Researcher: A phenylalanine on a helix of small ribosomal subunit protein bS6 marks our site. The target sequence is: MALYELGIIIDPELPPEAETVALERLEKVITDADGTVVDKDARGRRQLAYPINKKNYGVYHFWKFESGGEVMTDLNFELRTSDAVLRSLILNLDRELRRKRKMDAKLQAKAAKKAAKAEAKIEQAEQAEQDAETES

The starting nanobody is: EVQLVESGGGLVQTGDSLRLSCAASGSISGIIVAAWFRQAPGKQRELVARVSFKGIIDYADFAKVRFTISRDTAKQTVYLQMSSLRPEDTAVYYCAVDIFGEVYWGQGTQVTVSS

In silico complex, binder last:
């Protein structure tokens, strides 16, 4: 089981019922594979950076779902055979989270080293001041 | 080079049955996912039936009772058995299959149902 993000750009010229059917089919593919859609983020109609199938706009959806990796065959098939879908992208969020955790740990170690060096310099300066004051 | 060949379409009367078939050419086997779609003039292409990688079958509401998708793994052929045909089933029927992660489409077969 892993957490994935599915990005979908839907044809903006579809009747509302056709968009609904397409999205329901996508969710059914996930649930039939024992997956669960855990978040749906509908971002509305947006202008595309370049035309797709002579369309200048798309309807954007971002879903998060949990599933085993074997869902990908059926999900890719549905995405590639659906006339409603202009573009799609699937990202494994657990893999991205592991990369982020490793990078954050490196940054924290670096920051701790810098803080330790700065603290040591302050202690040296404080000791030098104390030494100078007691000698007077 | 994989080509899908659909057959079995034609002109029939209301209440008749038809069996559509879709066969992959070449030496490549391993149809993993398969589906039938249809498109009537002036309408969006719509799913009729799909068989998943694990063998789960999903039918469109209009097809649930009257149509049956099946596959013959020995022949690498996908079928759509249609019964109790109605004029609104008139459309070009397309098969689509996944073979090793690639999706292939047939060219379509016309089904015409007269009243």

Modeller: All structures and changes in binding here are computed, not measured. Numbering is sequential along each chain, rather than by an antibody scheme. Mutations are in the binder, and the residues they contact are the target's.

Researcher: Ala35 in CDR1 rests against target Phe77, and Phe53 in CDR2 makes a backbone hydrogen bond to Asp74. Does A35I with F53I weaken or strengthen the grip?

Modeller: It greatly weakens the predicted grip. No reliable pose emerges, so contacts cannot explain why.

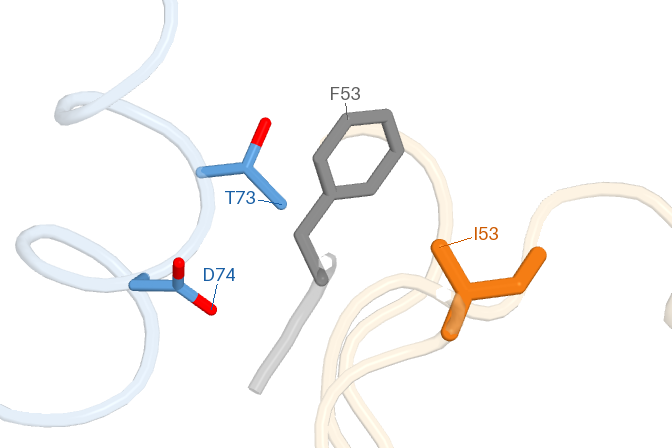
F53I is overlaid on the earlier pose near Thr73 and Asp74, with the old side chain gray, the new orange and target residues blue. Dashes in these pictures mark polar contacts in a single prediction; some don't hold up in repeat predictions, and the text doesn't count them.

Researcher: Asp58 in CDR2 forms a salt bridge with Arg25 and touches Lys28. Would you expect D58T, with F53L beside Asp74, to destabilise the complex?

Modeller: Yes, severely, in the prediction. The pose is uncertain, but losing the charge pair may contribute.

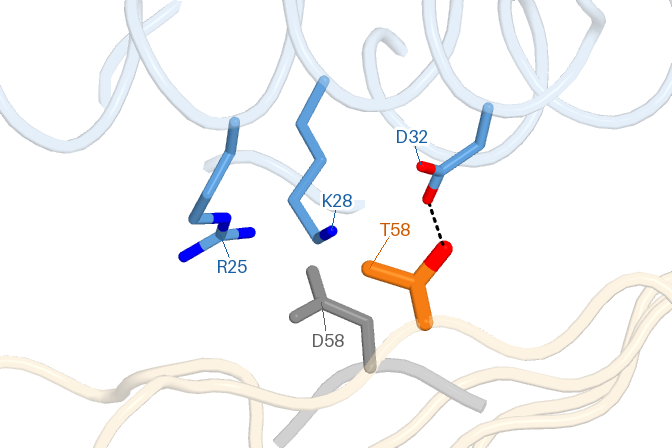
D58T is shown with target Arg25, Lys28 and Asp32.

Researcher: Arg50 in CDR2 pairs with Glu78, and both it and Ala96 in CDR3 touch Phe77. Is R50E with A96F neutral?

Modeller: No, it's predicted to be very detrimental, with no dependable pose. Glutamate may repel Glu78, and the added ring may crowd Phe77.

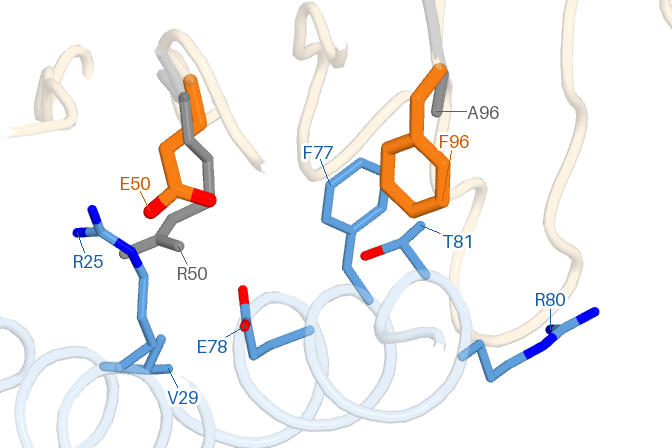
R50E and A96F are overlaid on the earlier pose near target Phe77, Glu78 and Thr81.

Researcher: Glu102 in CDR3 forms a salt bridge with Arg80. True or false: E102M, with F53Y beside Asp74, changes binding very little.

Modeller: False; predicted binding deteriorates, so the starting sequence remains the working design. Placement is uncertain, though methionine cannot keep that bridge.

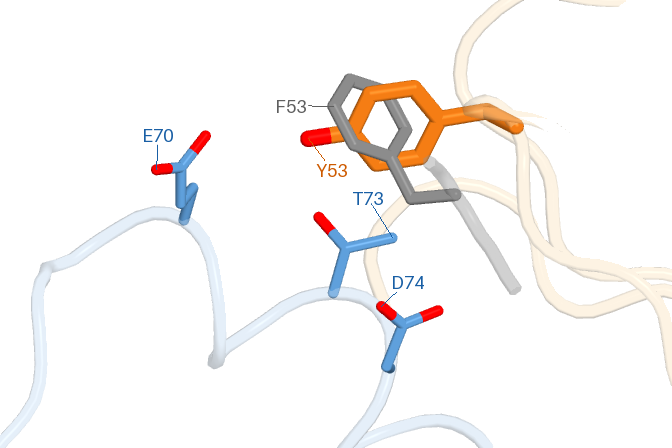
F53Y is overlaid on the earlier pose near target Glu70, Thr73 and Asp74.

Researcher: Ile56 in CDR2 touches Asp32, and Asp98 in CDR3 touches Phe77. What do I56R and D98F do to the grip?

Modeller: They strengthen it in the model, and both are kept. Arg56 hydrogen-bonds to Asp32's backbone, Phe98 meets Thr73 and Phe77, and binder Phe53 gains contact with Thr73. A cation near an acid could help, as could a nonpolar neighbour for the target's ring.

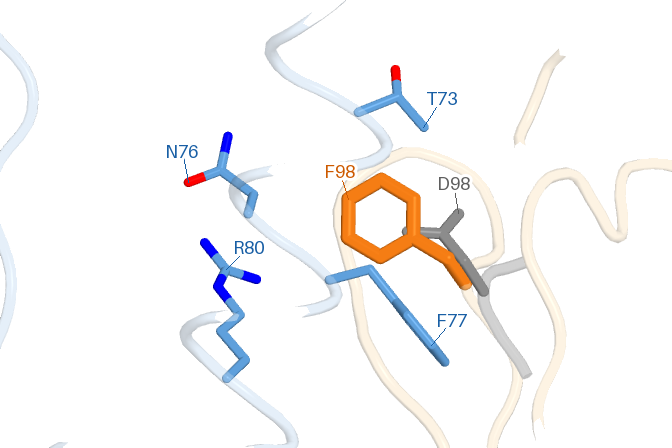
D98F is shown with target Thr73, Asn76, Phe77 and Arg80.

Researcher: Would R56E, replacing that arginine against Asp32, destabilise the complex?

Modeller: Yes, the modelled complex is greatly destabilised. Glu56 loses the hydrogen bond and brings negative charge close to Asp32, suggesting repulsion.

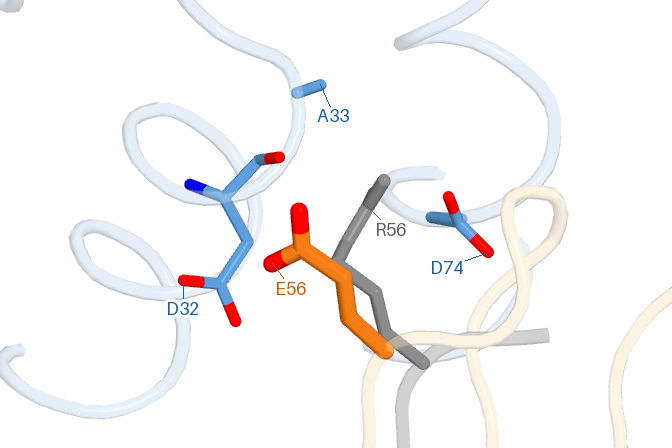
R56E is shown with target Asp32, Ala33 and Asp74.

Researcher: Lys54 in CDR2 pairs with Glu70, and Gly101 in CDR3 makes a backbone hydrogen bond to Arg80. Is K54Y with G101D neutral?

Modeller: No, it's computed to be highly detrimental. Asp101 retains the backbone bond, while Tyr54 touches Glu70 without a salt bridge. That loss may matter, but the mutations aren't separated here.

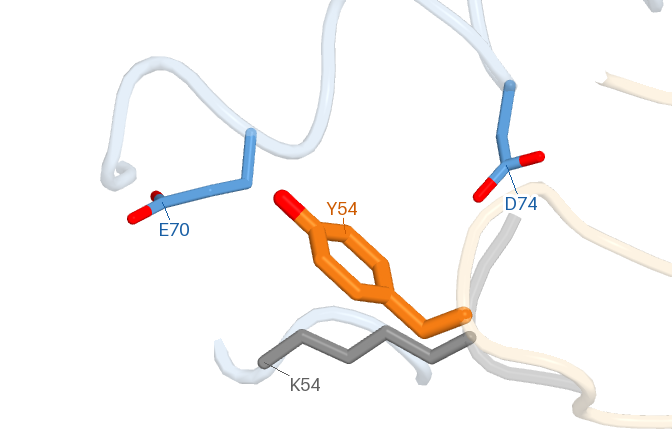
K54Y is shown with target Glu70 and Asp74.

Researcher: Val33 in CDR1 touches Phe77, while Val103 in CDR3 touches Phe77, Arg80 and Thr81. True or false: V33P with V103M changes little.

Modeller: False; predicted binding improves, and this becomes the working design. Pro33 meets Thr73 and Phe77, Met103 lies against Arg80, and the binder repositions. Its Arg50 gains hydrogen bonds to Thr81 and Glu78's backbone. In the framework, Arg45 loses its salt bridge to Asp83, while Leu47 trades contact with Arg25 for a backbone bond to Asp83. The benefit may come from this overall reseating.

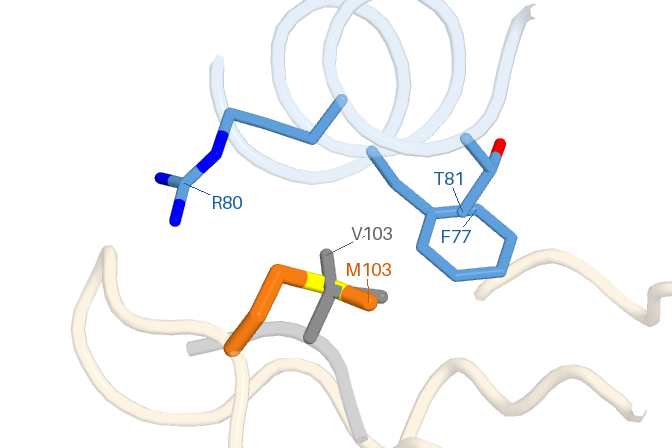
V103M is shown with target Phe77, Arg80 and Thr81.

Researcher: Gly101 now only grazes Arg80, which Met103 leans on. Does G101W with M103Q weaken or strengthen the grip?

Modeller: It sharply weakens the expected grip, leaving no trustworthy pose. Tryptophan may be too bulky for the loop, but that is conjecture.

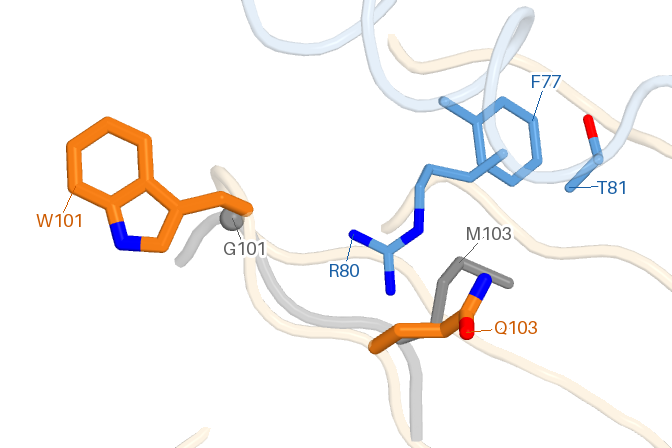
G101W and M103Q are overlaid on the earlier pose near target Phe77, Arg80 and Thr81.

Researcher: Arg56 now sits near the like-charged Arg25, and Phe98 touches Thr73, Asn76 and Phe77. Would R56Y with F98L destabilise the complex?

Modeller: Yes, a large destabilisation is predicted. Tyr56 touches Asp32, Leu98 misses Asn76, and binder Arg50 loses contact with Phe77 and its bond to Glu78's backbone. Those losses, or removing positive charge near Asp32, could be responsible.

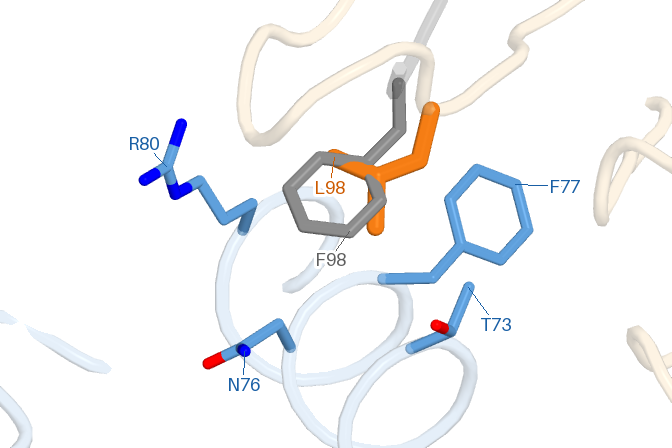
F98L is shown with target Thr73, Asn76, Phe77 and Arg80.

Researcher: Ala34 in CDR1 hardly reaches Phe77, while Ser52 in CDR2 touches it and hydrogen-bonds to Asp74. Is A34Y with S52F neutral?

Modeller: Yes, neutral as modelled, and neither is kept. Tyr34 stays peripheral, while Phe52 contacts Val29, Asp74, Phe77 and Glu78. Extra packing may be offset by losing serine's hydrogen bond and binder Ala35's contact with Phe77.

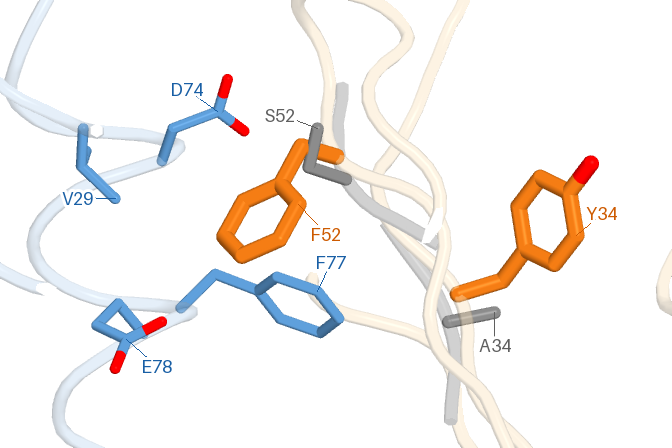
S52F and A34Y are shown with target Val29, Asp74, Phe77 and Glu78.

Researcher: In CDR2, Val51 skims Phe77 and Lys54 now makes a backbone hydrogen bond to Asp74. True or false: V51Y with K54I changes little.

Modeller: False; computed binding deteriorates badly. Tyr51 remains marginal, Ile54 keeps the bond and touches Asp32, and binder Arg50 loses its bond to Glu78's backbone. Both mutants lacking Lys54 suffer, suggesting its charge suits these acidic surroundings, though neither isolates it.

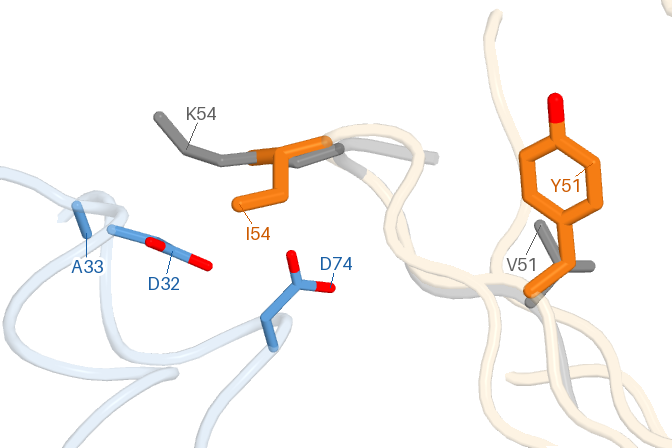
K54I and V51Y are shown with target Asp32, Ala33 and Asp74.

Researcher: Does G101D alone, at the glycine grazing Arg80, weaken or strengthen the grip?

Modeller: Neither; the predicted grip is essentially unchanged, and glycine stays. Asp101 hydrogen-bonds to Asn76 without evident benefit. This points toward K54Y in the earlier pairing, although the pose has since moved.

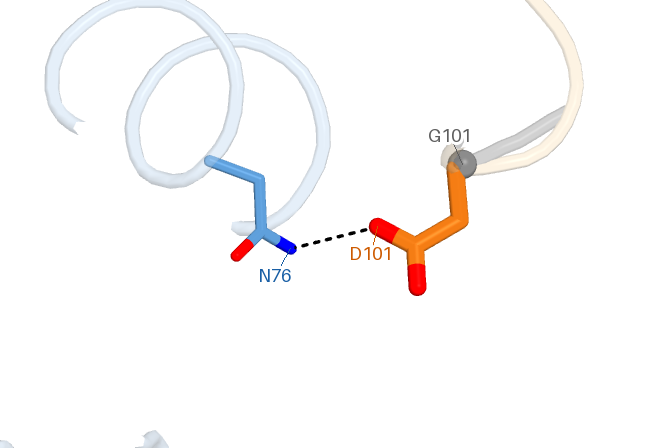
G101D is shown with target Asn76.

Researcher: Phe53 touches Thr73 and has its backbone bond to Asp74. Would you expect F53S to destabilise the complex?

Modeller: No, it is predicted to be stabilised, and Ser53 joins the working design. Serine keeps the backbone bond and adds a side-chain hydrogen bond to Asp74. A short hydroxyl group probably suits that carboxylate better than a bulky side chain does.

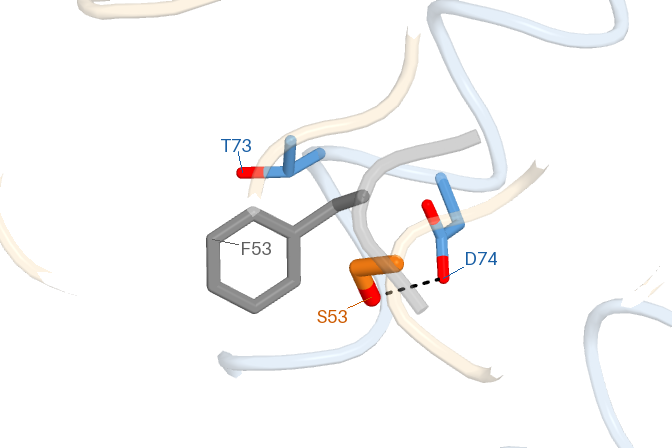
F53S is shown with target Thr73 and Asp74.

Researcher: Ala34 is at the fringe of Phe77, and Ala35 sits against it. Is A34F with A35F neutral?

Modeller: No, it's predicted to be strongly detrimental, with no credible pose. Position 34 tolerates tyrosine, whereas both mutants enlarging Ala35 fare badly, so crowding at 35 seems likelier.

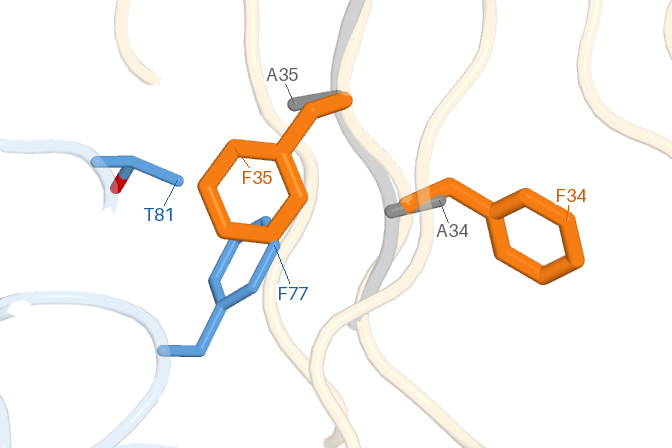
A35F and A34F are overlaid on the earlier pose near target Phe77 and Thr81.

Researcher: Ser52 now just brushes Asp74, while Phe98 contacts Thr73, Asn76, Phe77 and Arg80. True or false: S52T with F98P changes little.

Modeller: False; modelled binding improves, and both are kept. Thr52 settles against Asp74, Pro98 touches only Phe77, and binder Gly101 regains its backbone bond to Arg80. Proline may stiffen CDR3 favourably, or threonine's methyl may improve the fit.

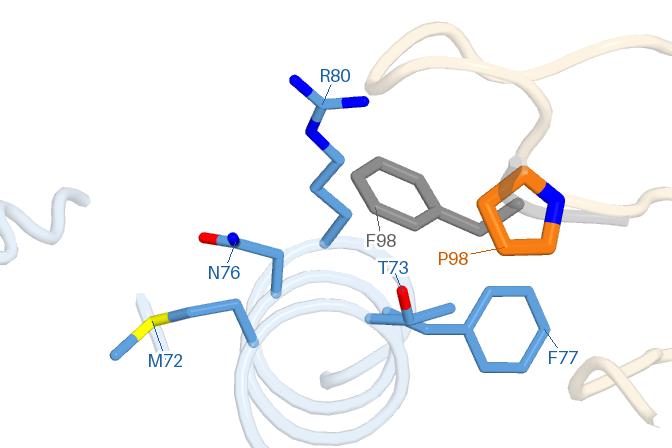
F98P is shown with target Thr73, Asn76, Phe77 and Arg80.

Researcher: Which design comes out best overall?

Modeller: The one carrying V33P, S52T, F53S, I56R, D98P and V103M, predicted to bind far better than the start, with a confidently modelled interface: EVQLVESGGGLVQTGDSLRLSCAASGSISGIIPAAWFRQAPGKQRELVARVTSKGRIDYADFAKVRFTISRDTAKQTVYLQMSSLRPEDTAVYYCAVPIFGEMYWGQGTQVTVSS

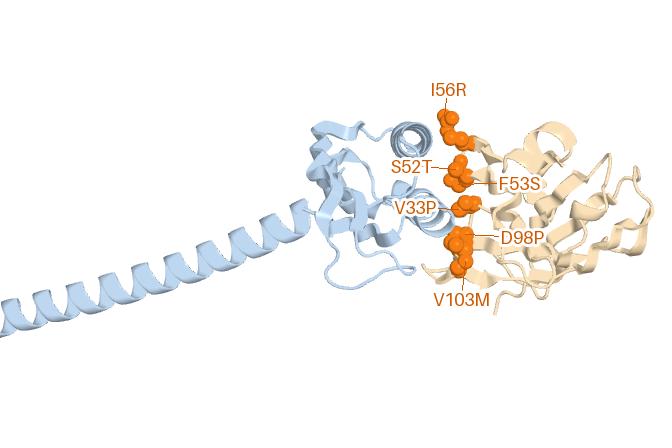
The final complex shows the target pale blue and the binder pale orange, with side chains that differ from the start as orange spheres.

Researcher: What does this target want from a binder?

Modeller: The predictions favour nonpolar, mostly compact side chains around target Phe77: binder Pro33, Ala35, Pro98 and Met103, with framework Phe37 against Thr81. Target Asp74 suits small hydroxyl-bearing neighbours, Ser53 most clearly and perhaps Thr52.

They also favour complementary charges, with binder Arg50 facing Glu78, Lys54 and Arg56 near Asp32, and Asp58 facing Arg25. They argue against an acid at binder position 56 and, less certainly because those mutations come paired, against bulk at 35 or 96 and removing the charged partners.